Side-chain edits in a minibinder against a SpoIIAA-like protein

The target was a SpoIIAA-like protein from Flavobacteriaceae.

Target sequence: MLDISNSTMVIEPLKVLDTEIGEIKIYDNLIIMEGKEDSLFSFRTGIFILLNLISQVGIRPVVYISNRVNNYSVDPNDYKYLEMIPNLKGIAVVSYSDWAKNAAKLEKRFYKKPFETFGSLDEAKEWASSLLE

Starting minibinder: MFKLTKRERKVIKIAIKILKFILKNFDMTEEEKEAVKGNLEAAEEILARGDDESFEFFKGINKLLVEMLKELTKDNPELYKEVEELEKELEKIN

Backbone model:
Amino acid sequence: MLDISNSTMVIEPLKVLDTEIGEIKIYDNLIIMEGKEDSLFSFRTGIFILLNLISQVGIRPVVYISNRVNNYSVDPNDYKYLEMIPNLKGIAVVSYSDWAKNAAKLEKRFYKKPFETFGSLDEAKEWASSLLE
Amino acid sequence: MFKLTKRERKVIKIAIKILKFILKNFDMTEEEKEAVKGNLEAAEEILARGDDESFEFFKGINKLLVEMLKELTKDNPELYKEVEELEKELEKIN
Repeated sequence: MLDISNSTMVIEPLKVLDTEIGEIKIYDNLIIMEGKEDSLFSFRTGIFILLNLISQVGIRPVVYISNRVNNYSVDPNDYKYLEMIPNLKGIAVVSYSDWAKNAAKLEKRFYKKPFETFGSLDEAKEWASSLLE
Repeated sequence: MFKLTKRERKVIKIAIKILKFILKNFDMTEEEKEAVKGNLEAAEEILARGDDESFEFFKGINKLLVEMLKELTKDNPELYKEVEELEKELEKIN
């Protein structure tokens, strides 16, 4: 039995970004994003997210988790830029409504590297661990 | 010990040029300036130490930054031309 009664399981992020498209928490090997409802991706915001990622994790492998607590959608044509990030090993989408689940299933078709959908953050983190070994 | 090859030094120098282009040509918040300056400092440290095995990583990041900058500058011919020159420098590295 794990001794969890004496500690919290909270891991503190290396960096938290409050951006036009949402809050992004950068950890050693995870990026967890909570997108803002009706937000639009911009390349300017994308460059600064990328620069913060490099600054915090360098070449370490990472998995991106989109925790879709809000009604947030992604332009599928933007996934080609995420494919160019060399140390991004996969994308996990956590969806909490039928609409969000259906959107994520369609998005999977536009991403050529590992991409999976989940109903909980814990499941997404377990999958991420499997990609990172 | 020397670990950077000639091509590794070139790709890091191009990364520095790209970051300086961003810093010079965009209005930025303090958080955004911090991100750019932090990356500049890191890139300059890599050149000074000569200890990096990350050619493919930085080449990939440079290619992505160039593609994103082309979209951001597509309506400014002078800036777009500068980005294309950076792209050409990057393409010369095998």

All structures and binding effects described here were computed rather than measured, and experiments might show otherwise.

The first step made I22L in the starting design, which served as the initial reference. I22, in the binder's first helix, rested against the target's F48. Computed binding was essentially unchanged. The leucine only grazed the target's I47 and L51, while the binder's E31 and A35 came against F48, perhaps making up for the lost contact.

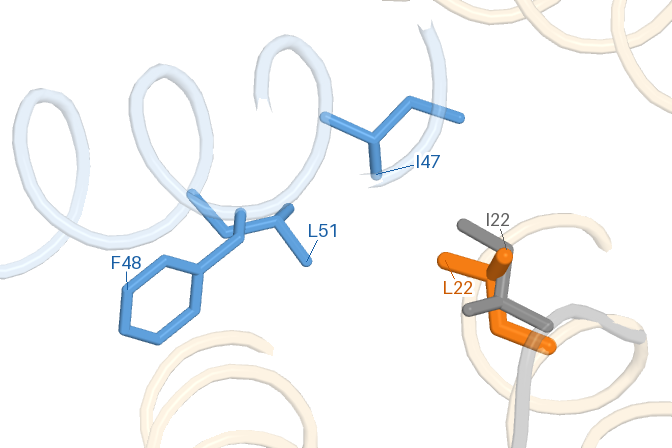
Binder edit I22L near target I47, F48 and L51, with the old side chain gray, the new one orange and target residues blue. Throughout, dashed lines are the polar contacts of just the one model drawn; the text goes by what most predictions agree on, which may be fewer bonds.

M68F altered the binder's third helix, where the methionine lay against the target's F43, G46 and I47. The variant was neither a better nor a poorer predicted binder. The phenylalanine kept those partners and also reached the target's F41 and Y81. This nonpolar site apparently had room for a ring, although the extra contacts brought no clear benefit.

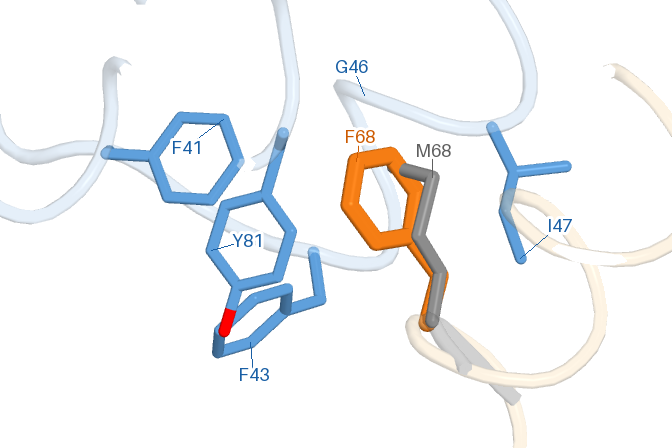
Binder edit M68F with target F41, F43, G46, I47 and Y81.

One turn earlier in that helix, L64 sat among the target's L50, Y81, M84 and I85. With L64F, computed binding held level. The ring preserved these contacts and added the target's G46, while the binder's F57 and I61 lost touch with the target's P86. Leucine probably covered this hydrophobic patch adequately already.

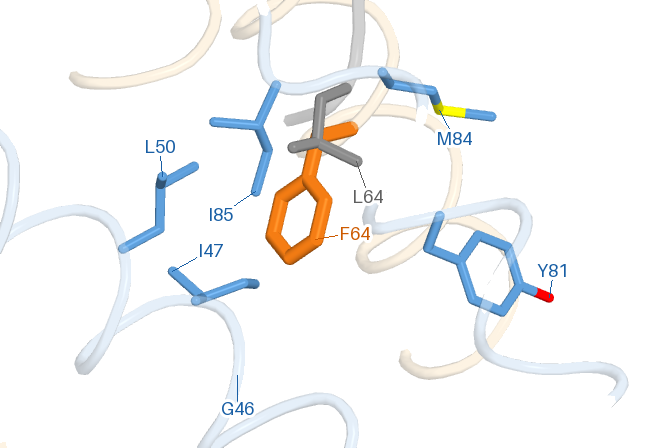
Binder edit L64F with target G46, I47, L50, Y81, M84 and I85.

The next step, M68R, returned to the binder methionine that covered the target's F43, G46 and I47. Computed binding went down sharply. The arginine touched the target's F43, I47 and Y81 and formed a salt bridge with its D78, but contact with G46 was gone. A charged group gives up favorable interactions with water when it enters a nonpolar site, and the salt bridge probably could not repay that cost.

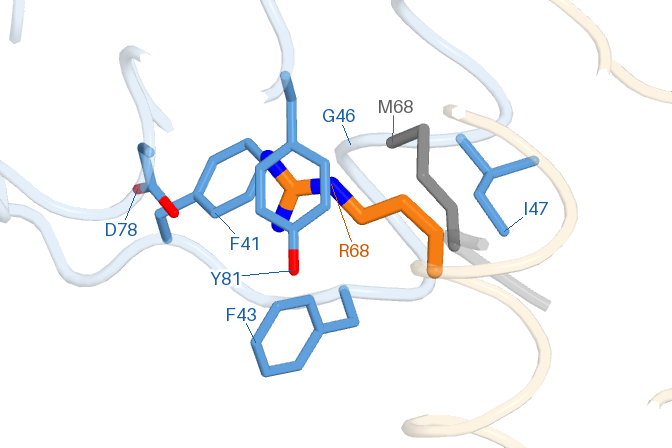
Binder edit M68R with target F41, F43, G46, I47, D78 and Y81.

N39A changed the binder's second helix, where the asparagine touched the target's L51 and hydrogen-bonded to its backbone. The result was a better predicted binder, and it became the reference. The alanine lay against the target's L51 and I54. The binder's V36 also met L51, and its E31 and A35 met the target's F48, while its L19, I22 and M28 lost contacts. A small, helix-favoring side chain may have let the second helix settle against this nonpolar surface, outweighing the lost hydrogen bond.

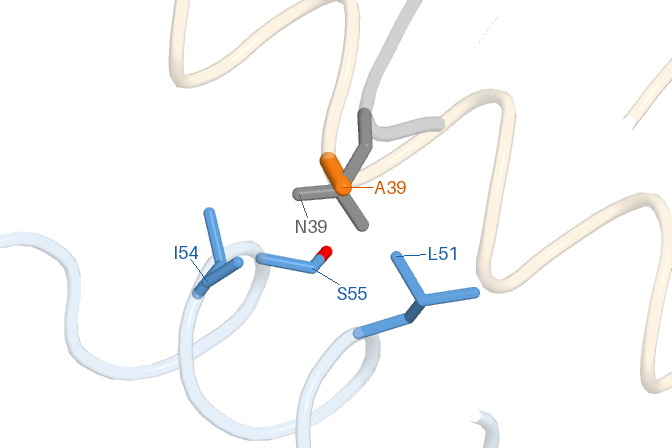
Binder edit N39A with target L51, I54 and S55.

On the new reference, E56K reversed the charge of a third-helix residue that only brushed the target's P86. Computed binding stayed where it was. The lysine made the same marginal contact, suggesting that this position lay too far outside the interface for its charge to matter.

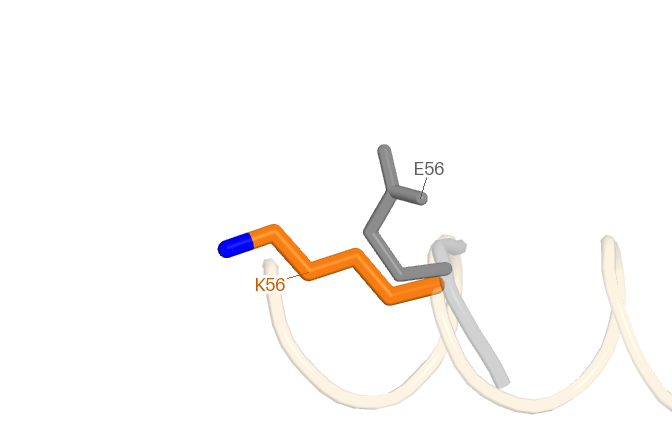
Close-up of binder edit E56K.

A39L enlarged the binder alanine that nestled against the target's L51 and I54. This made a much poorer predicted binder. The leucine contacted the target's I54 and S55, and the binder shifted its pose, losing both the backbone hydrogen bond from its D27 and the salt bridge from its E32 to the target's R44. Since alanine outperformed both asparagine and leucine, small size seemed to matter more here than hydrophobicity alone.

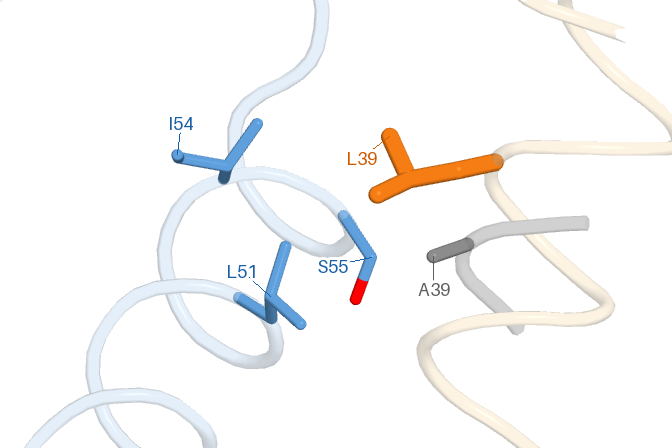
Binder edit A39L with target L51, I54 and S55.

In the binder's third helix, L65 leaned on the target's L50. When L65P was introduced, computed binding fell steeply. The proline touched the target's M84 instead, and the neighboring binder residues I61 and L64 lost the target's P86 and Y81, respectively. Proline cannot donate the backbone hydrogen bond that a helix needs, so it probably distorted a segment carrying much of the interface.

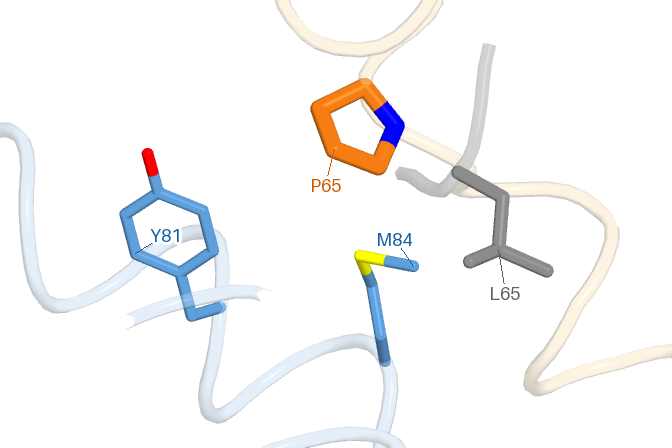
Binder edit L65P with target Y81 and M84, the old binder laid onto the new pose.

D27N removed a charge from the loop between the binder's first and second helices, where the aspartate's backbone hydrogen-bonded to the target's R44. The edit left computed binding about the same. Asparagine kept the bond, as might be expected of an interaction made by the main chain.

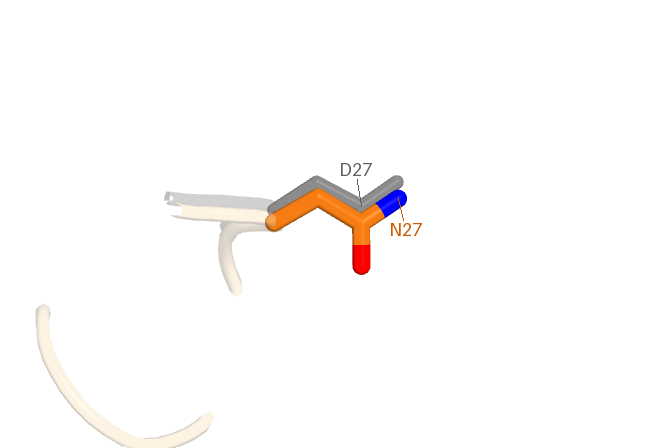
Close-up of binder edit D27N.

The following step was E67R, at a third-helix glutamate that touched the target's M84. As a predicted binder, the variant matched the reference. The arginine lay along the target's Y81 and M84, while the binder's K63 lost its contact with M84. Either long side chain could presumably rest its stem on the target and leave its charge in water.

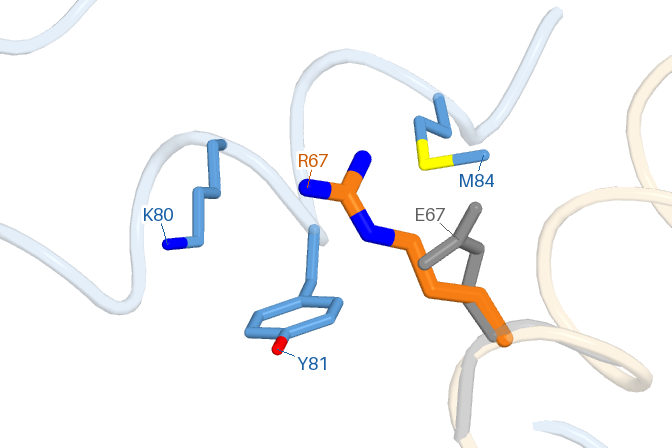
Binder edit E67R with target K80, Y81 and M84.

E67P replaced the same binder glutamate beside the target's M84. Computed binding went down. The proline made no lasting contact with the target, and the binder's K63 and L69 lost the target's M84 and I47, respectively. Because the position had tolerated a charge reversal, strain in the helix was a likelier cause than the loss of glutamate itself.

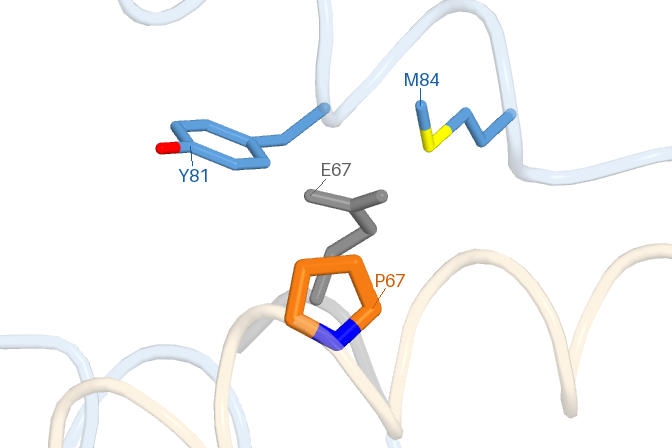
Binder edit E67P with target Y81 and M84.

With E67V, the binder glutamate next to the target's M84 gave way to a short, branched side chain. There was no appreciable change in computed binding. The valine touched the target's Y81 rather than M84, which suggested that this position needed neither a charge nor the M84 contact, provided the helix remained regular.

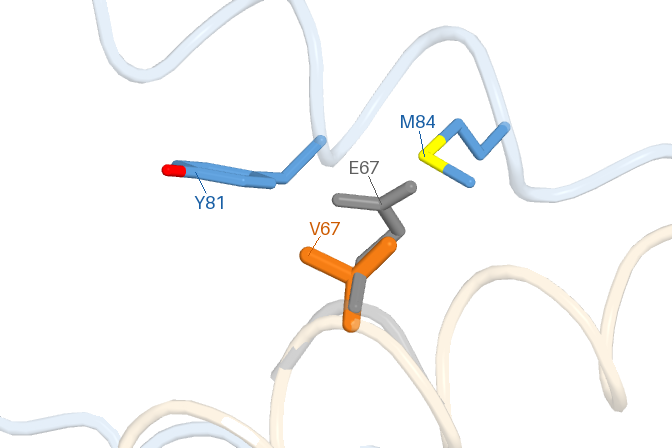
Binder edit E67V with target Y81 and M84.

E31Q neutralized a glutamate in the binder's second helix that rested on the target's F48. The variant was an equally good predicted binder. Glutamine stayed against the ring, a contact that probably relied on the hydrocarbon portion common to both side chains.

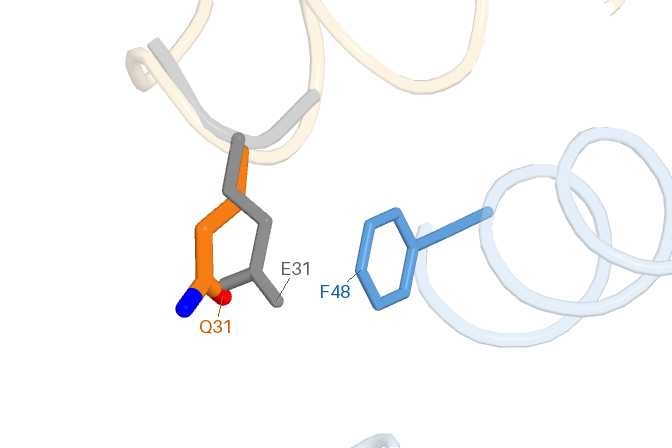
Binder edit E31Q with target F48.

The adjacent binder residue, E32, also touched the target's F48 and formed a salt bridge with its R44. E32R gave a far poorer predicted binder. The arginine still reached F48, but the salt bridge disappeared, as did the backbone hydrogen bond from the binder's D27 to R44. Replacing attraction with repulsion between like charges likely unsettled this end of the interface.

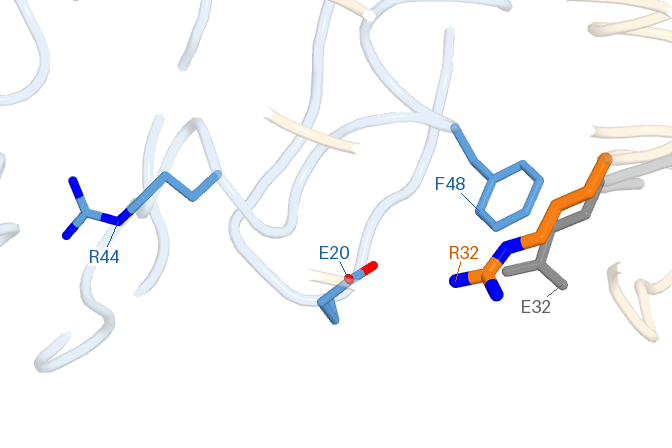
Binder edit E32R with target E20, R44 and F48.

E32Q put an amide in place of the binder carboxylate that paired with the target's R44, on the side chain that also touched its F48. Computed binding dropped, though less than with arginine. The glutamine retained the F48 contact without the salt bridge. Since it is nearly the same shape as glutamate, the comparison pointed to the negative charge itself as the useful feature.

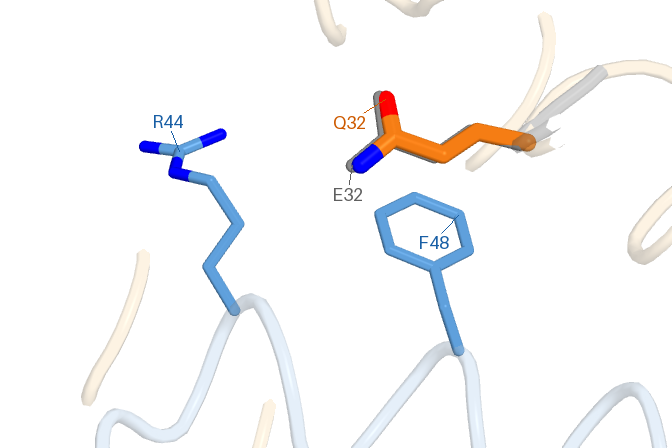
Binder edit E32Q with target R44 and F48.

E31L revisited the binder's other glutamate on the target's F48. Computed binding went neither up nor down to any clear degree. The leucine kept the contact, so acidic, neutral polar and hydrophobic side chains had all served alike here. The position seemed to contribute little that depended on its chemistry.

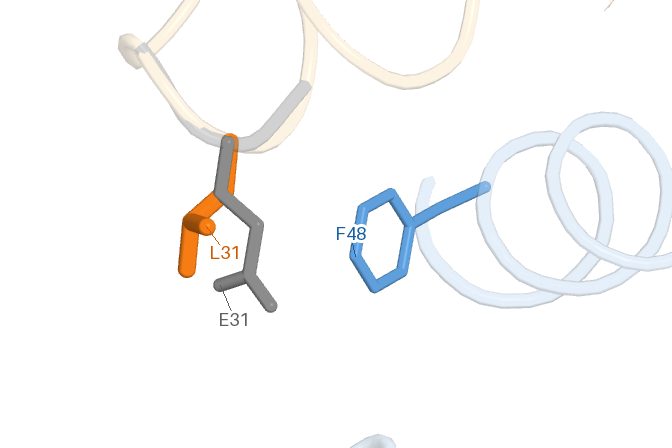
Binder edit E31L with target F48.

M68Q exchanged the binder methionine on the target's F43, G46 and I47 for a residue of similar length. The variant was a poorer predicted binder. The glutamine contacted the target's F43, I47 and Y81 but, like arginine, missed G46. The series suggested a site that preferred nonpolar groups, accepting methionine and phenylalanine, penalizing an amide and penalizing a positive charge more heavily.

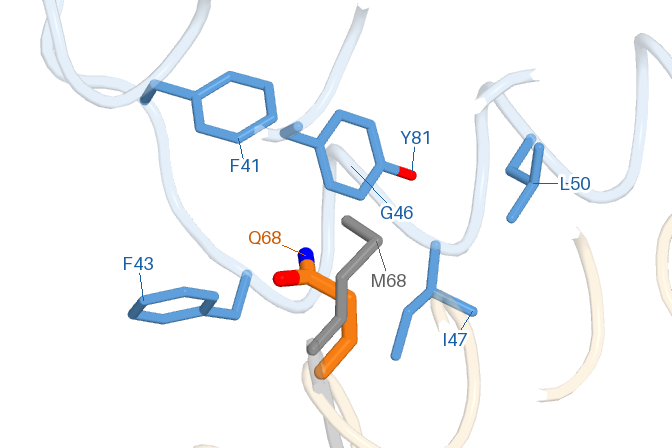
Binder edit M68Q with target F41, F43, G46, I47, L50 and Y81.

L65I swapped the binder leucine against the target's L50 for its isomer. Computed binding went up, and this design became the reference. The isoleucine still touched L50, so its own contacts did not explain the gain. Elsewhere, the binder's F58 and I61 met the target's I54 and its I46 met the target's G58, while its V36 and I61 lost the target's L51 and P86, respectively. Branching closer to the backbone may have adjusted how the helices sat, without the disruption suspected for proline.

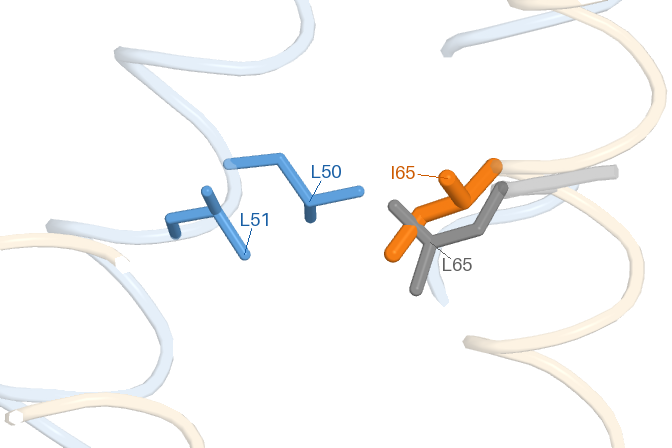
Binder edit L65I with target L50 and L51.

A42P altered an alanine in the binder's second helix that touched the target's I54. It yielded a poorer predicted binder than the reference. The proline contacted the target's S55 instead, and the binder's A39 lost both L51 and I54 on the target. A bend in the helix probably spoiled the close fit of these small residues.

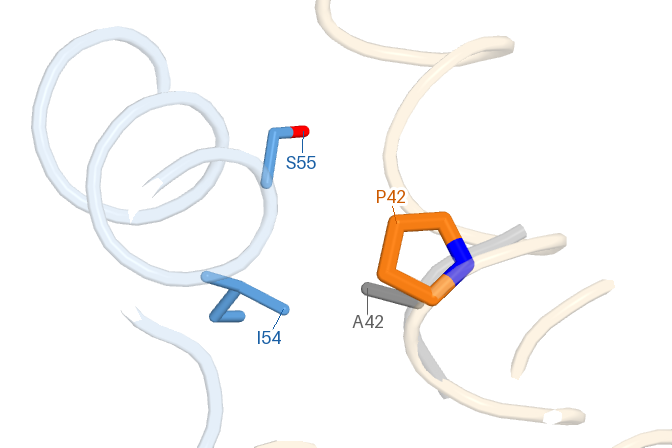
Binder edit A42P with target I54 and S55.

The best design overall carried N39A/L65I. It was a far better predicted binder than the starting design, and its interface was modelled with confidence.

Final minibinder: MFKLTKRERKVIKIAIKILKFILKNFDMTEEEKEAVKGALEAAEEILARGDDESFEFFKGINKLIVEMLKELTKDNPELYKEVEELEKELEKIN

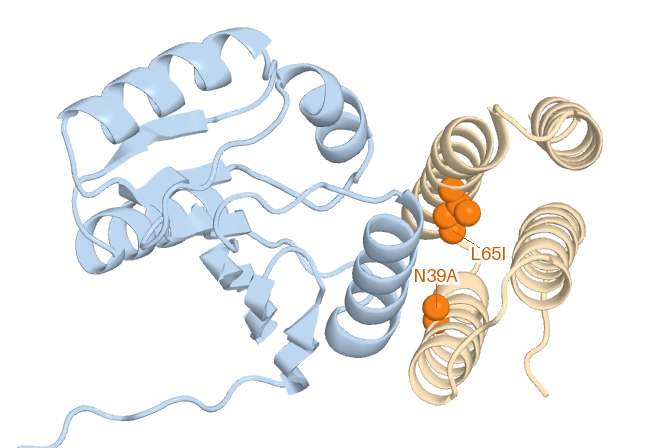
The whole final complex, with the target pale blue, the binder pale orange and the side chains that differ from the start as orange spheres.

The predictions favored a binder that covered the target's nonpolar surface with regular helices. On the third helix, binder position 68 needed a hydrophobic side chain, methionine or phenylalanine, over the target's F43, G46 and I47. Position 64 accepted leucine or phenylalanine among the target's L50, Y81, M84 and I85, and position 65 did best with isoleucine against L50. The binder's F57, F58, I61, L69 and L72 extended this face, although their preferences went untested.

On the second helix, the predictions favored alanine at binder position 39, close against the target's L51 and I54, and a negatively charged glutamate at position 32 to pair with the target's R44. Binder positions 27, 31, 56 and 67 tolerated changes of charge without benefit. The features to avoid were bulk at position 39, a neutral or positive residue at 32, a polar or charged residue at 68, and proline within the contacting helices, which lowered computed binding at positions 42, 65 and 67 alike.